A binder at this site has to cover greasy strand residues without much help from a pocket-shaped template of its own, while also satisfying the polar end of a helix and a scattering of nearby charges. The target is a tetrahydromethanopterin synthesis protein from Pseudomonadota, and the binder is a nanobody. Every structure here is computed, and every effect is a prediction from the modelled interface rather than a measurement.

Target sequence: MPLIHECVVTTLSPEGRPHIAPLGLIEEHGFWIAAPFRPSSTLFNLTHNPKATASFTDDARIFAGLVAGQRNWPLTDIEGWPAPRLSAALAHAELIVARVEEHELRPRFFCRVRRIESHRAFLGMNRARAAVLEAAILATRLDMLPREKIESELAYLQIAIDKTAGDAEREAWNMVMEKIDAYKERAEKCASR

Starting nanobody: EVQLVESGGGLVQAGGSLRLSCAASGSNSRSFIYRWYRQAPGKQRELVASISRYGSTGYVDSVKGRFTISRDNAENTLYLQMNSLKPEDTAVYYCWDFDLGGEPQSYWGQGTQVTVSS

Structure prediction before any mutation:
Amino acid sequence: MPLIHECVVTTLSPEGRPHIAPLGLIEEHGFWIAAPFRPSSTLFNLTHNPKATASFTDDARIFAGLVAGQRNWPLTDIEGWPAPRLSAALAHAELIVARVEEHELRPRFFCRVRRIESHRAFLGMNRARAAVLEAAILATRLDMLPREKIESELAYLQIAIDKTAGDAEREAWNMVMEKIDAYKERAEKCASR
Amino acid sequence: EVQLVESGGGLVQAGGSLRLSCAASGSNSRSFIYRWYRQAPGKQRELVASISRYGSTGYVDSVKGRFTISRDNAENTLYLQMNSLKPEDTAVYYCWDFDLGGEPQSYWGQGTQVTVSS
């Protein structure tokens, strides 16, 4: 199984409007592969603009916020490159589409990495940030798993929050929990009809 | 190497129509994205329309509903149907290709003049 970089990818509309989304970039044979689902803004943008930016951040609030529908995160322009990075990025990678493999649901965009630049130090792993990332992933798959399994996974992840979270990590956790609670509420309404 | 040649420009009265064509040549051309740009006198070149190899399209607001971009992948040809033309549409129109046939890179056509008279 190839390595996957969990990052935030900036793509551009044909007019140059940025859109950011969380995306796992698959590292295979010297390419970083973006495989957005059909339909998505990321897919539309990549079919109309071949240059993108991957941002690597340790700020769990950005991942949690994006899953919860908040897209207004500060962006910083990159000199000589059209797609901005997250201002919070520890590092960024500049991506150019070089090849596309067709797929009904998830076309694969093979990107060359033009340049990687670091901006701030990585100060080490934090279990609460990892737990928020895992919870955010669960929040995108709520219709694929039994409720009991989701709640069991979240109970385990809560331990990392309780033991190692600062204020930012707790804020991020709460954003994800609000999304999960909203899903449960909608599911109960649909089941009672 | 990809070479792009525009045609179909000319003088037309307001409310009229023109169809621009752009022929792409090169034995290894594999267009990923086609676009039309335009540049009016004294202004910067601006996007008009974009079409992916899947046929999805994008337009700037000022031309939506009036212009239609299309492509013929078998003939390596890009089109722009321009209807309900306005004097503000007067510009040199350029086709643009982002091509994957060799190193990923863009190519520009030479441009074709469109003049819309009142």

Numbering runs sequentially along each chain, with no antibody scheme, and mutations are always in the nanobody. Initially, CDR1 and CDR2 gather around the target's helical Thr47 and His48, while CDR3 lies along its strand at Ile96 and Ala98.

## Round 1

Phe32 to Leu with Arg53 to Ile reduces predicted binding relative to the starting design. In CDR1, leucine keeps the target's Val97 and Val100 but no longer reaches Phe109. In CDR2, isoleucine gives up the salt bridge to target Glu102 and finds no steady replacement. Either loss could be responsible.

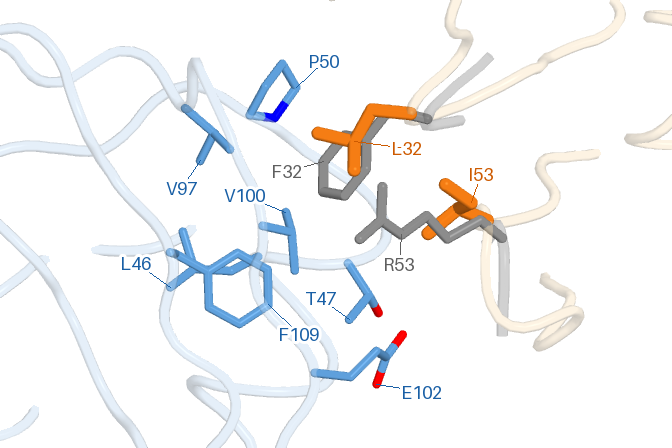
Phe32 to Leu and Arg53 to Ile near target Val97, Val100, Glu102 and Phe109, with old side chains gray, new ones orange and target residues blue. Dashes in these pictures mark polar contacts in a single prediction; a bond that most other predictions lack is treated as absent in the text.

## Round 2

For Ser50 to His with Ser52 to Thr, the computed verdict is a large loss. These CDR2 serines sit against the target's Pro14 and Thr47 respectively, and Ser50 hydrogen-bonds to its His48. The variant cannot be placed reliably, so crowding by the larger side chains is only an inference.

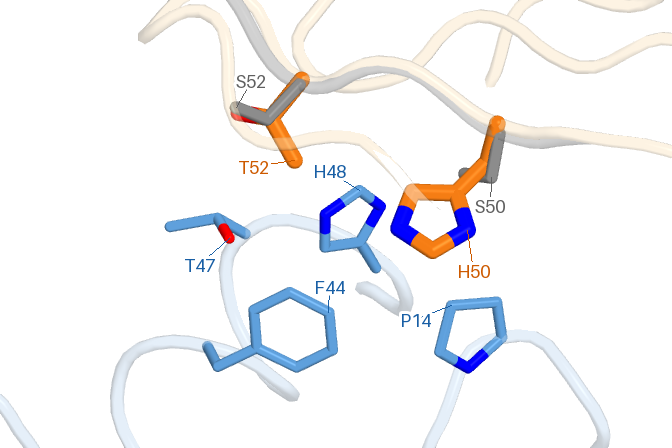
Ser50 to His and Ser52 to Thr, overlaid on the earlier pose near target Pro14, Thr47 and His48.

## Round 3

With Phe32 to Tyr, Ser56 to Gly and Glu103 to Asp, predicted binding suffers badly. No convincing complex forms. Tyrosine brings a hydroxyl to a hydrophobic patch, glycine removes a side chain that hydrogen-bonds to target His48, and aspartate shortens CDR3's reach toward target Arg112.

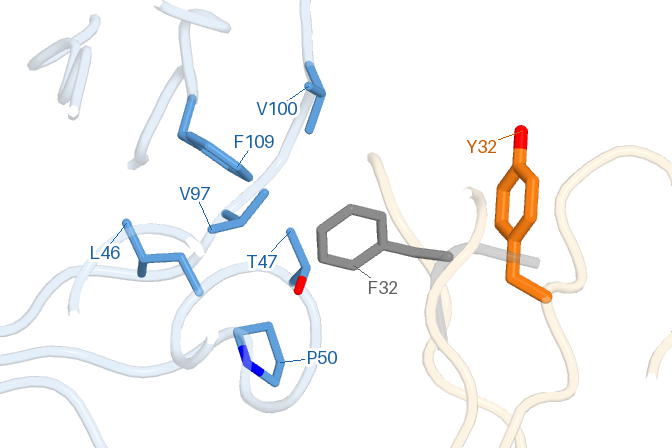
Phe32 to Tyr, overlaid on the earlier pose near target Val97, Val100 and Phe109.

## Round 4

The binder bearing Phe98 to Leu and Leu100 to Asp is expected to stick far worse than the running best. In CDR3, Phe98 covers the target's Pro50 and Ile96, and Leu100 its Ala98. A smaller contact surface and a charge against nonpolar strand could each explain why docking becomes uncertain.

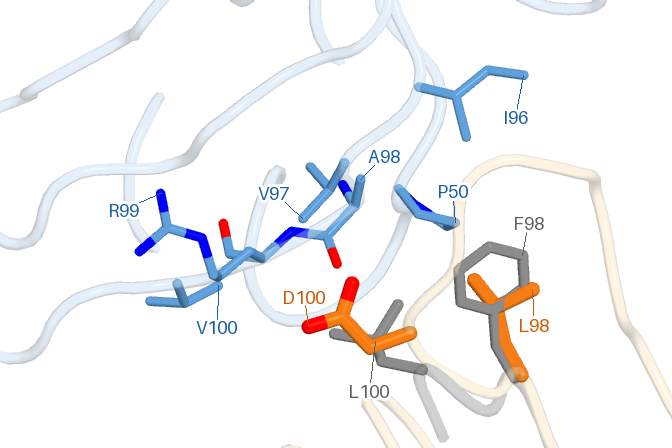
Phe98 to Leu and Leu100 to Asp, overlaid on the earlier pose near target Pro50, Ile96 and Ala98.

## Round 5

Ser50 to Arg, Arg53 to Lys and Tyr54 to Asp together are predicted to reduce affinity sharply. The binding mode is no longer defined. Tyr54 rests on the target's Thr47 and hydrogen-bonds to its Glu102, which would probably repel aspartate. Lysine keeps position 53 positive, but arginine may overfill position 50.

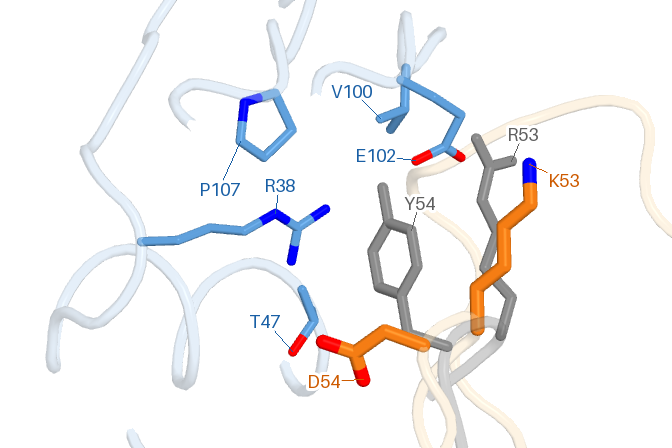
Tyr54 to Asp and Arg53 to Lys, overlaid on the earlier pose near target Arg38, Thr47 and Glu102.

## Round 6

What Tyr54 to Phe with Phe98 to Leu does to predicted binding is reduce it greatly. Phenylalanine keeps the ring but lacks the hydroxyl for target Glu102. Since Phe98 to Leu is present again and no trustworthy pose emerges, we cannot tell what that hydroxyl alone is worth.

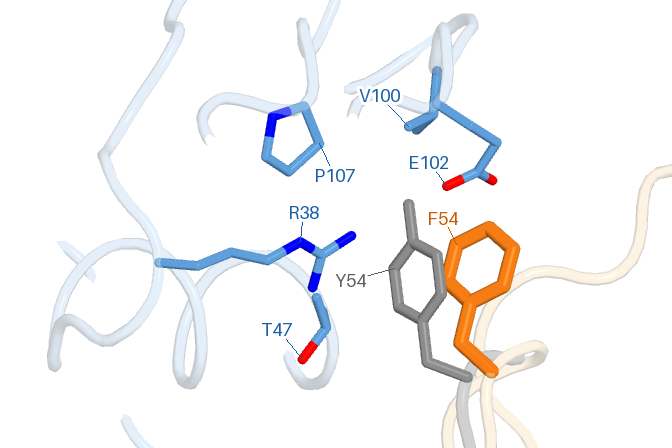
Tyr54 to Phe, overlaid on the earlier pose near target Arg38, Thr47 and Glu102.

## Round 7

For Ile33 to Arg with Pro104 to His, the modelled verdict is a heavy loss. Ile33 nestles against the target from Thr47 to Pro50, and Pro104 touches its Ala98. Both replacements are larger and more polar, and removing proline may loosen CDR3, though no dependable structure shows this.

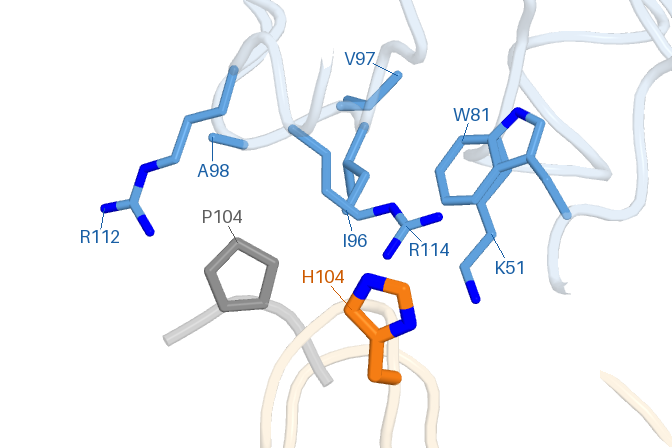
Pro104 to His, overlaid on the earlier pose near target Ile96, Ala98 and Arg112.

## Round 8

With Arg35 to Gln and Tyr54 to Lys, computed binding suffers severely. Arg35 hydrogen-bonds to the backbone of target His48, which glutamine may be too short to reach. Lysine could pair with target Glu102 but offers no flat ring for packing. The model settles on no clear arrangement.

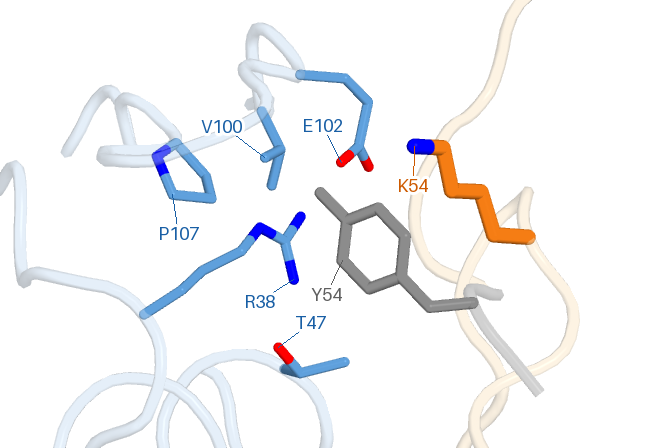
Tyr54 to Lys near target Arg38, Thr47 and Glu102.

## Round 9

The binder bearing Phe32 to Leu and Ile33 to Val is predicted to hold far less well than the running best. Leu32 still docked in round 1, but this variant has no reliable placement. Shrinking adjacent CDR1 side chains may remove too much packing at once.

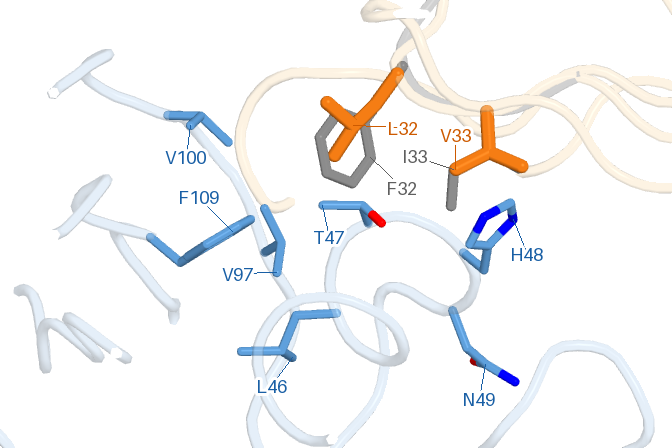
Phe32 to Leu and Ile33 to Val, overlaid on the earlier pose near target Thr47, His48, Val97 and Phe109.

## Round 10

Ile33 to Val with Gly102 to Asp is predicted to enhance affinity greatly. Valine touches only target His48, while the nanobody's Phe32 gains target Thr47 and Pro50, and its Ser52 gains His48. Framework Leu47 loses target Glu15. Asp102, like the glycine, makes no steady contact.

Valine may make room for the neighbouring ring, which would fit round 9, where the ring was absent, but neither mutation is isolated. Both are carried forward.

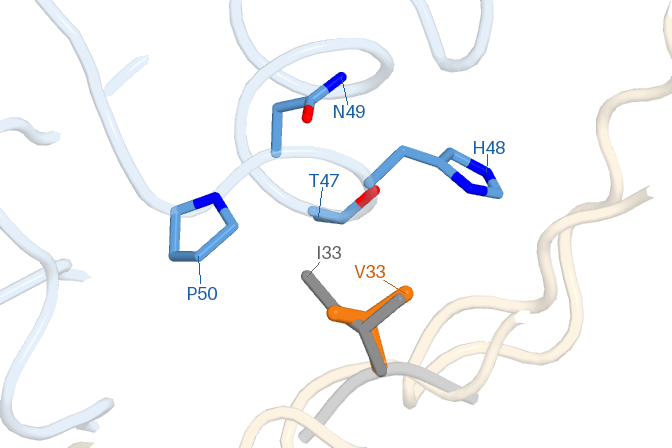
Ile33 to Val near target Thr47, His48, Asn49 and Pro50.

## Round 11

Asn28 to Thr, Ser52 to Asn and Gly58 to Ala improve predicted binding over the running best. Where serine only packed, the Asn52 amide hydrogen-bonds to the target's Thr47, including its backbone, and His48. Ala58 turns a glancing touch on target Pro14 into packing, and position 28 remains without steady contact.

The nanobody's Pro104 gains target Ile96 and Val97, although Phe32 loses Val97 and Phe109, and Ser56 loses its backbone bond to His48. All three mutations are kept and share the credit.

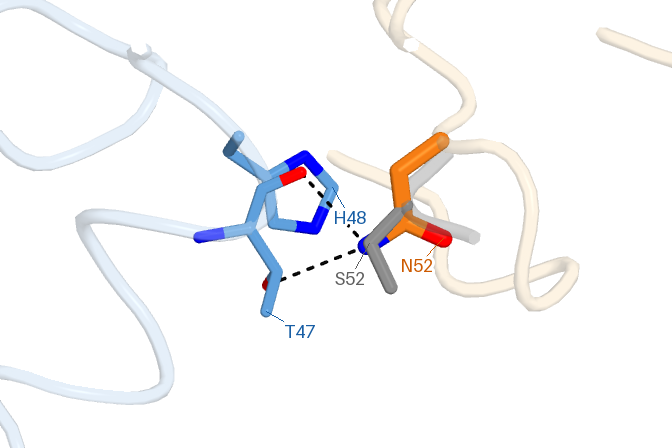
Ser52 to Asn beside target Thr47 and His48.

## Round 12

For Phe32 to Asp with Asn52 to Lys, the predicted verdict is a large loss. Aspartate puts a charge where the ring covered the target's Thr47, Pro50 and Val100, and lysine is unlikely to reproduce the compact amide's hydrogen bonds. No credible docking remains.

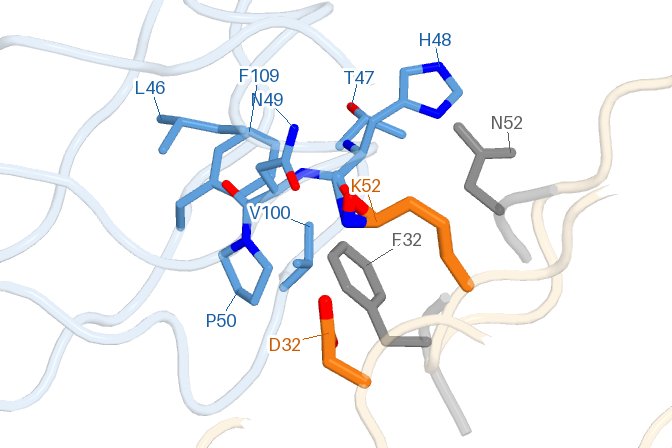
Phe32 to Asp and Asn52 to Lys near target Thr47, His48, Pro50 and Val100.

## Round 13

With Val33 to His and Thr57 to His, modelled binding suffers greatly. Val33 presses on target His48, while Thr57 only grazes it. The pose becomes uncertain, and as with arginine earlier, I suspect that position 33 has little room for a large polar group.

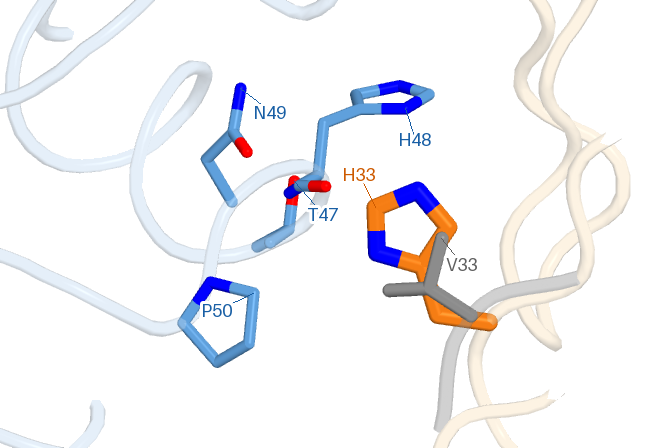
Val33 to His, overlaid on the earlier pose near target Thr47, His48 and Pro50.

## Round 14

The binder bearing Arg35 to Gln, Ser50 to Glu and Leu100 to Glu is expected to stick far worse. Arg35 by now bonds to target Asn49 as well as His48, Ser50 skims His48, and Leu100 covers target Val97 and Ala98. Burying carboxylates there should be costly, though the variant yields no firm structure.

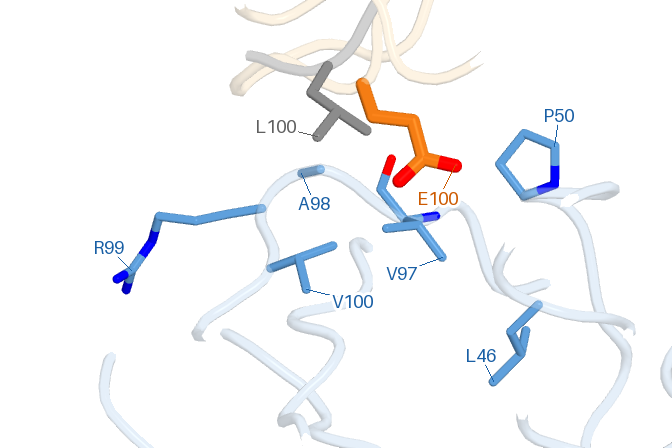
Leu100 to Glu, overlaid on the earlier pose near target Val97, Ala98 and Arg99.

## Round 15

Arg35 to Asn, Ala58 to Arg and Pro104 to Trp are predicted to reduce affinity steeply. Asparagine shortens a hydrogen-bond donor, while arginine and tryptophan replace compact side chains against the target's Pro14 and its Ile96 to Ala98 stretch. Any of these could account for the unresolved pose.

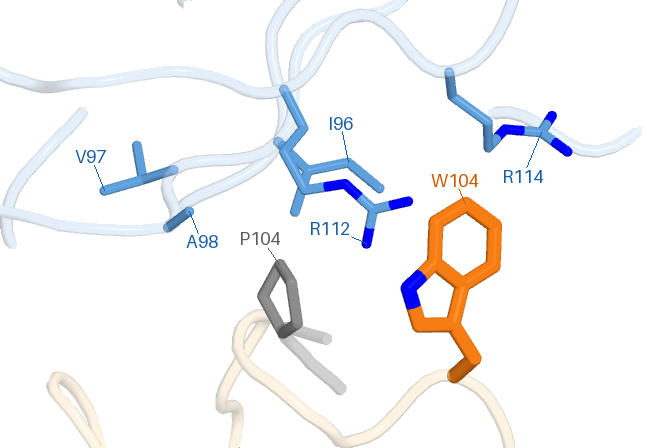
Pro104 to Trp, overlaid on the earlier pose near target Ile96, Val97 and Ala98.

## Round 16

What Phe32 to Val with Pro104 to Asn does to computed binding is weaken it drastically. Valine probably cannot span the target's Thr47, Pro50 and Val100, and asparagine trades proline's rigid, nonpolar contact with the strand for a flexible amide. The model cannot seat this variant with confidence.

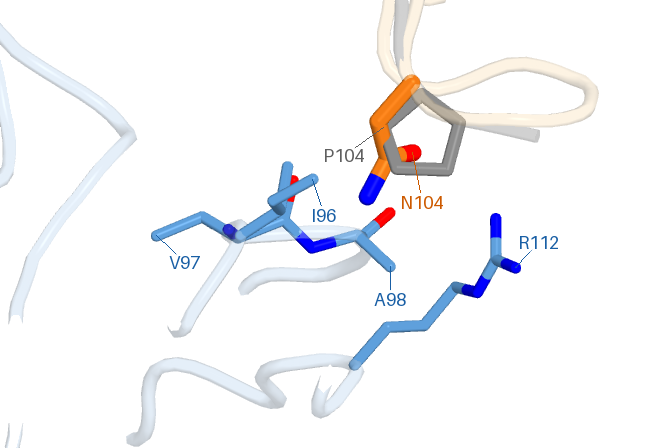
Pro104 to Asn, overlaid on the earlier pose near target Ile96, Val97 and Ala98.

## Round 17

For Arg53 to Leu with Ser56 to Glu, the predicted verdict is a gain. Arg53 by now only brushes target Glu102, so unlike in round 1 there is no salt bridge to lose, and leucine packs against target Thr47. Glu56 bonds to target His48 through backbone, replacing serine's side-chain bond.

The nanobody's Phe32 gains target Leu46 and recovers Val97 and Phe109, while Asn52 loses its bond to the Thr47 backbone. Both mutations are carried forward, their contributions unseparated.

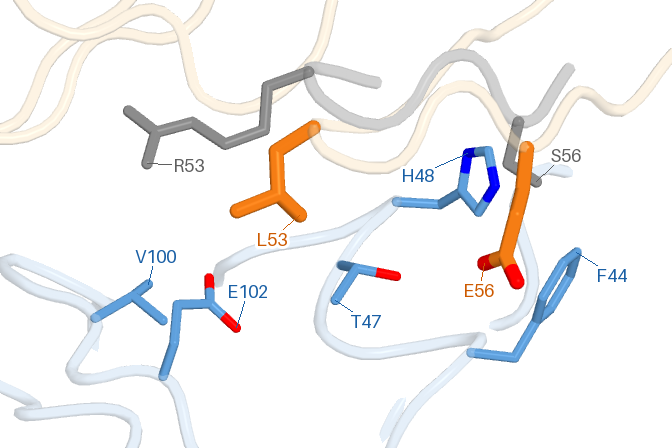
Arg53 to Leu and Ser56 to Glu near target Thr47, His48 and Glu102.

## Round 18

With Arg35 to Gln and Phe98 to Tyr, predicted binding suffers badly. Glutamine again threatens the bonds to target His48 and Asn49, and tyrosine adds a hydroxyl to the ring lying on target Pro50. Without a reliable complex, neither can be singled out.

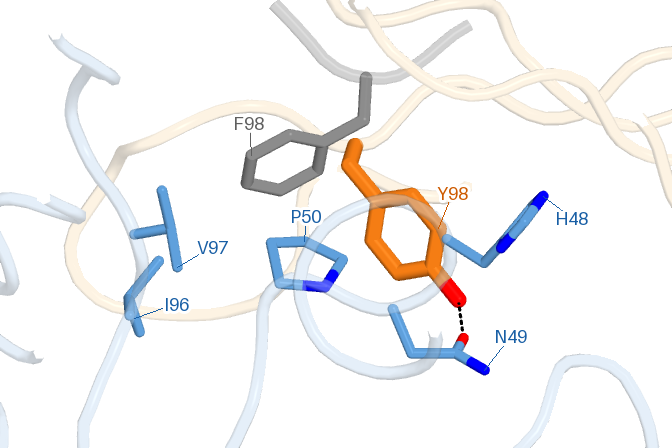
Phe98 to Tyr near target His48, Pro50 and Ile96.

## What this target wants

The best design comes from round 17, with a confidently modelled interface and far better predicted binding than the start.

Final nanobody: EVQLVESGGGLVQAGGSLRLSCAASGSTSRSFVYRWYRQAPGKQRELVASINLYGETAYVDSVKGRFTISRDNAENTLYLQMNSLKPEDTAVYYCWDFDLGDEPQSYWGQGTQVTVSS

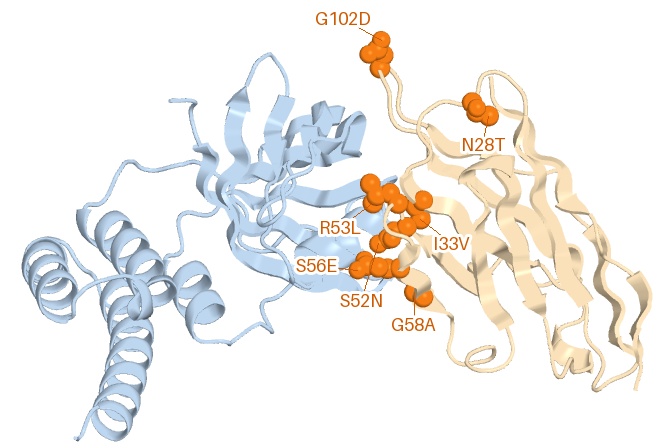
The final complex, with the target pale blue, the nanobody pale orange and side chains that differ from the start as orange spheres.

The predictions favor nonpolar cover for the target's Pro50 and strands. Nanobody Phe32 spans from the helix to target Val97, Val100 and Phe109, Phe98 lies on Pro50, and Leu100 and Pro104 cover Ile96 through Arg99. Nanobody Gly101 and Asp102 add backbone hydrogen bonds to target Ala98 and Arg112 respectively.

Around the target's Thr47, His48 and Asn49, they favor well-placed hydrogen bonds from a long Arg35, a small Ser50, the Asn52 amide and the backbone at Glu56, with packing from Val33 and Leu53. Nanobody Tyr54 offers ring and hydroxyl to target Arg38 and Glu102, while Leu47 and Ala58 rest on target Pro14.

Since the mutations always came in groups, the cautions are inferences. On the nanobody, the predictions argue against bulk at 33, 50 and 58, acids at 32, 54 and 100, shortening Arg35, and replacing Phe32, Phe98, Tyr54 or Pro104.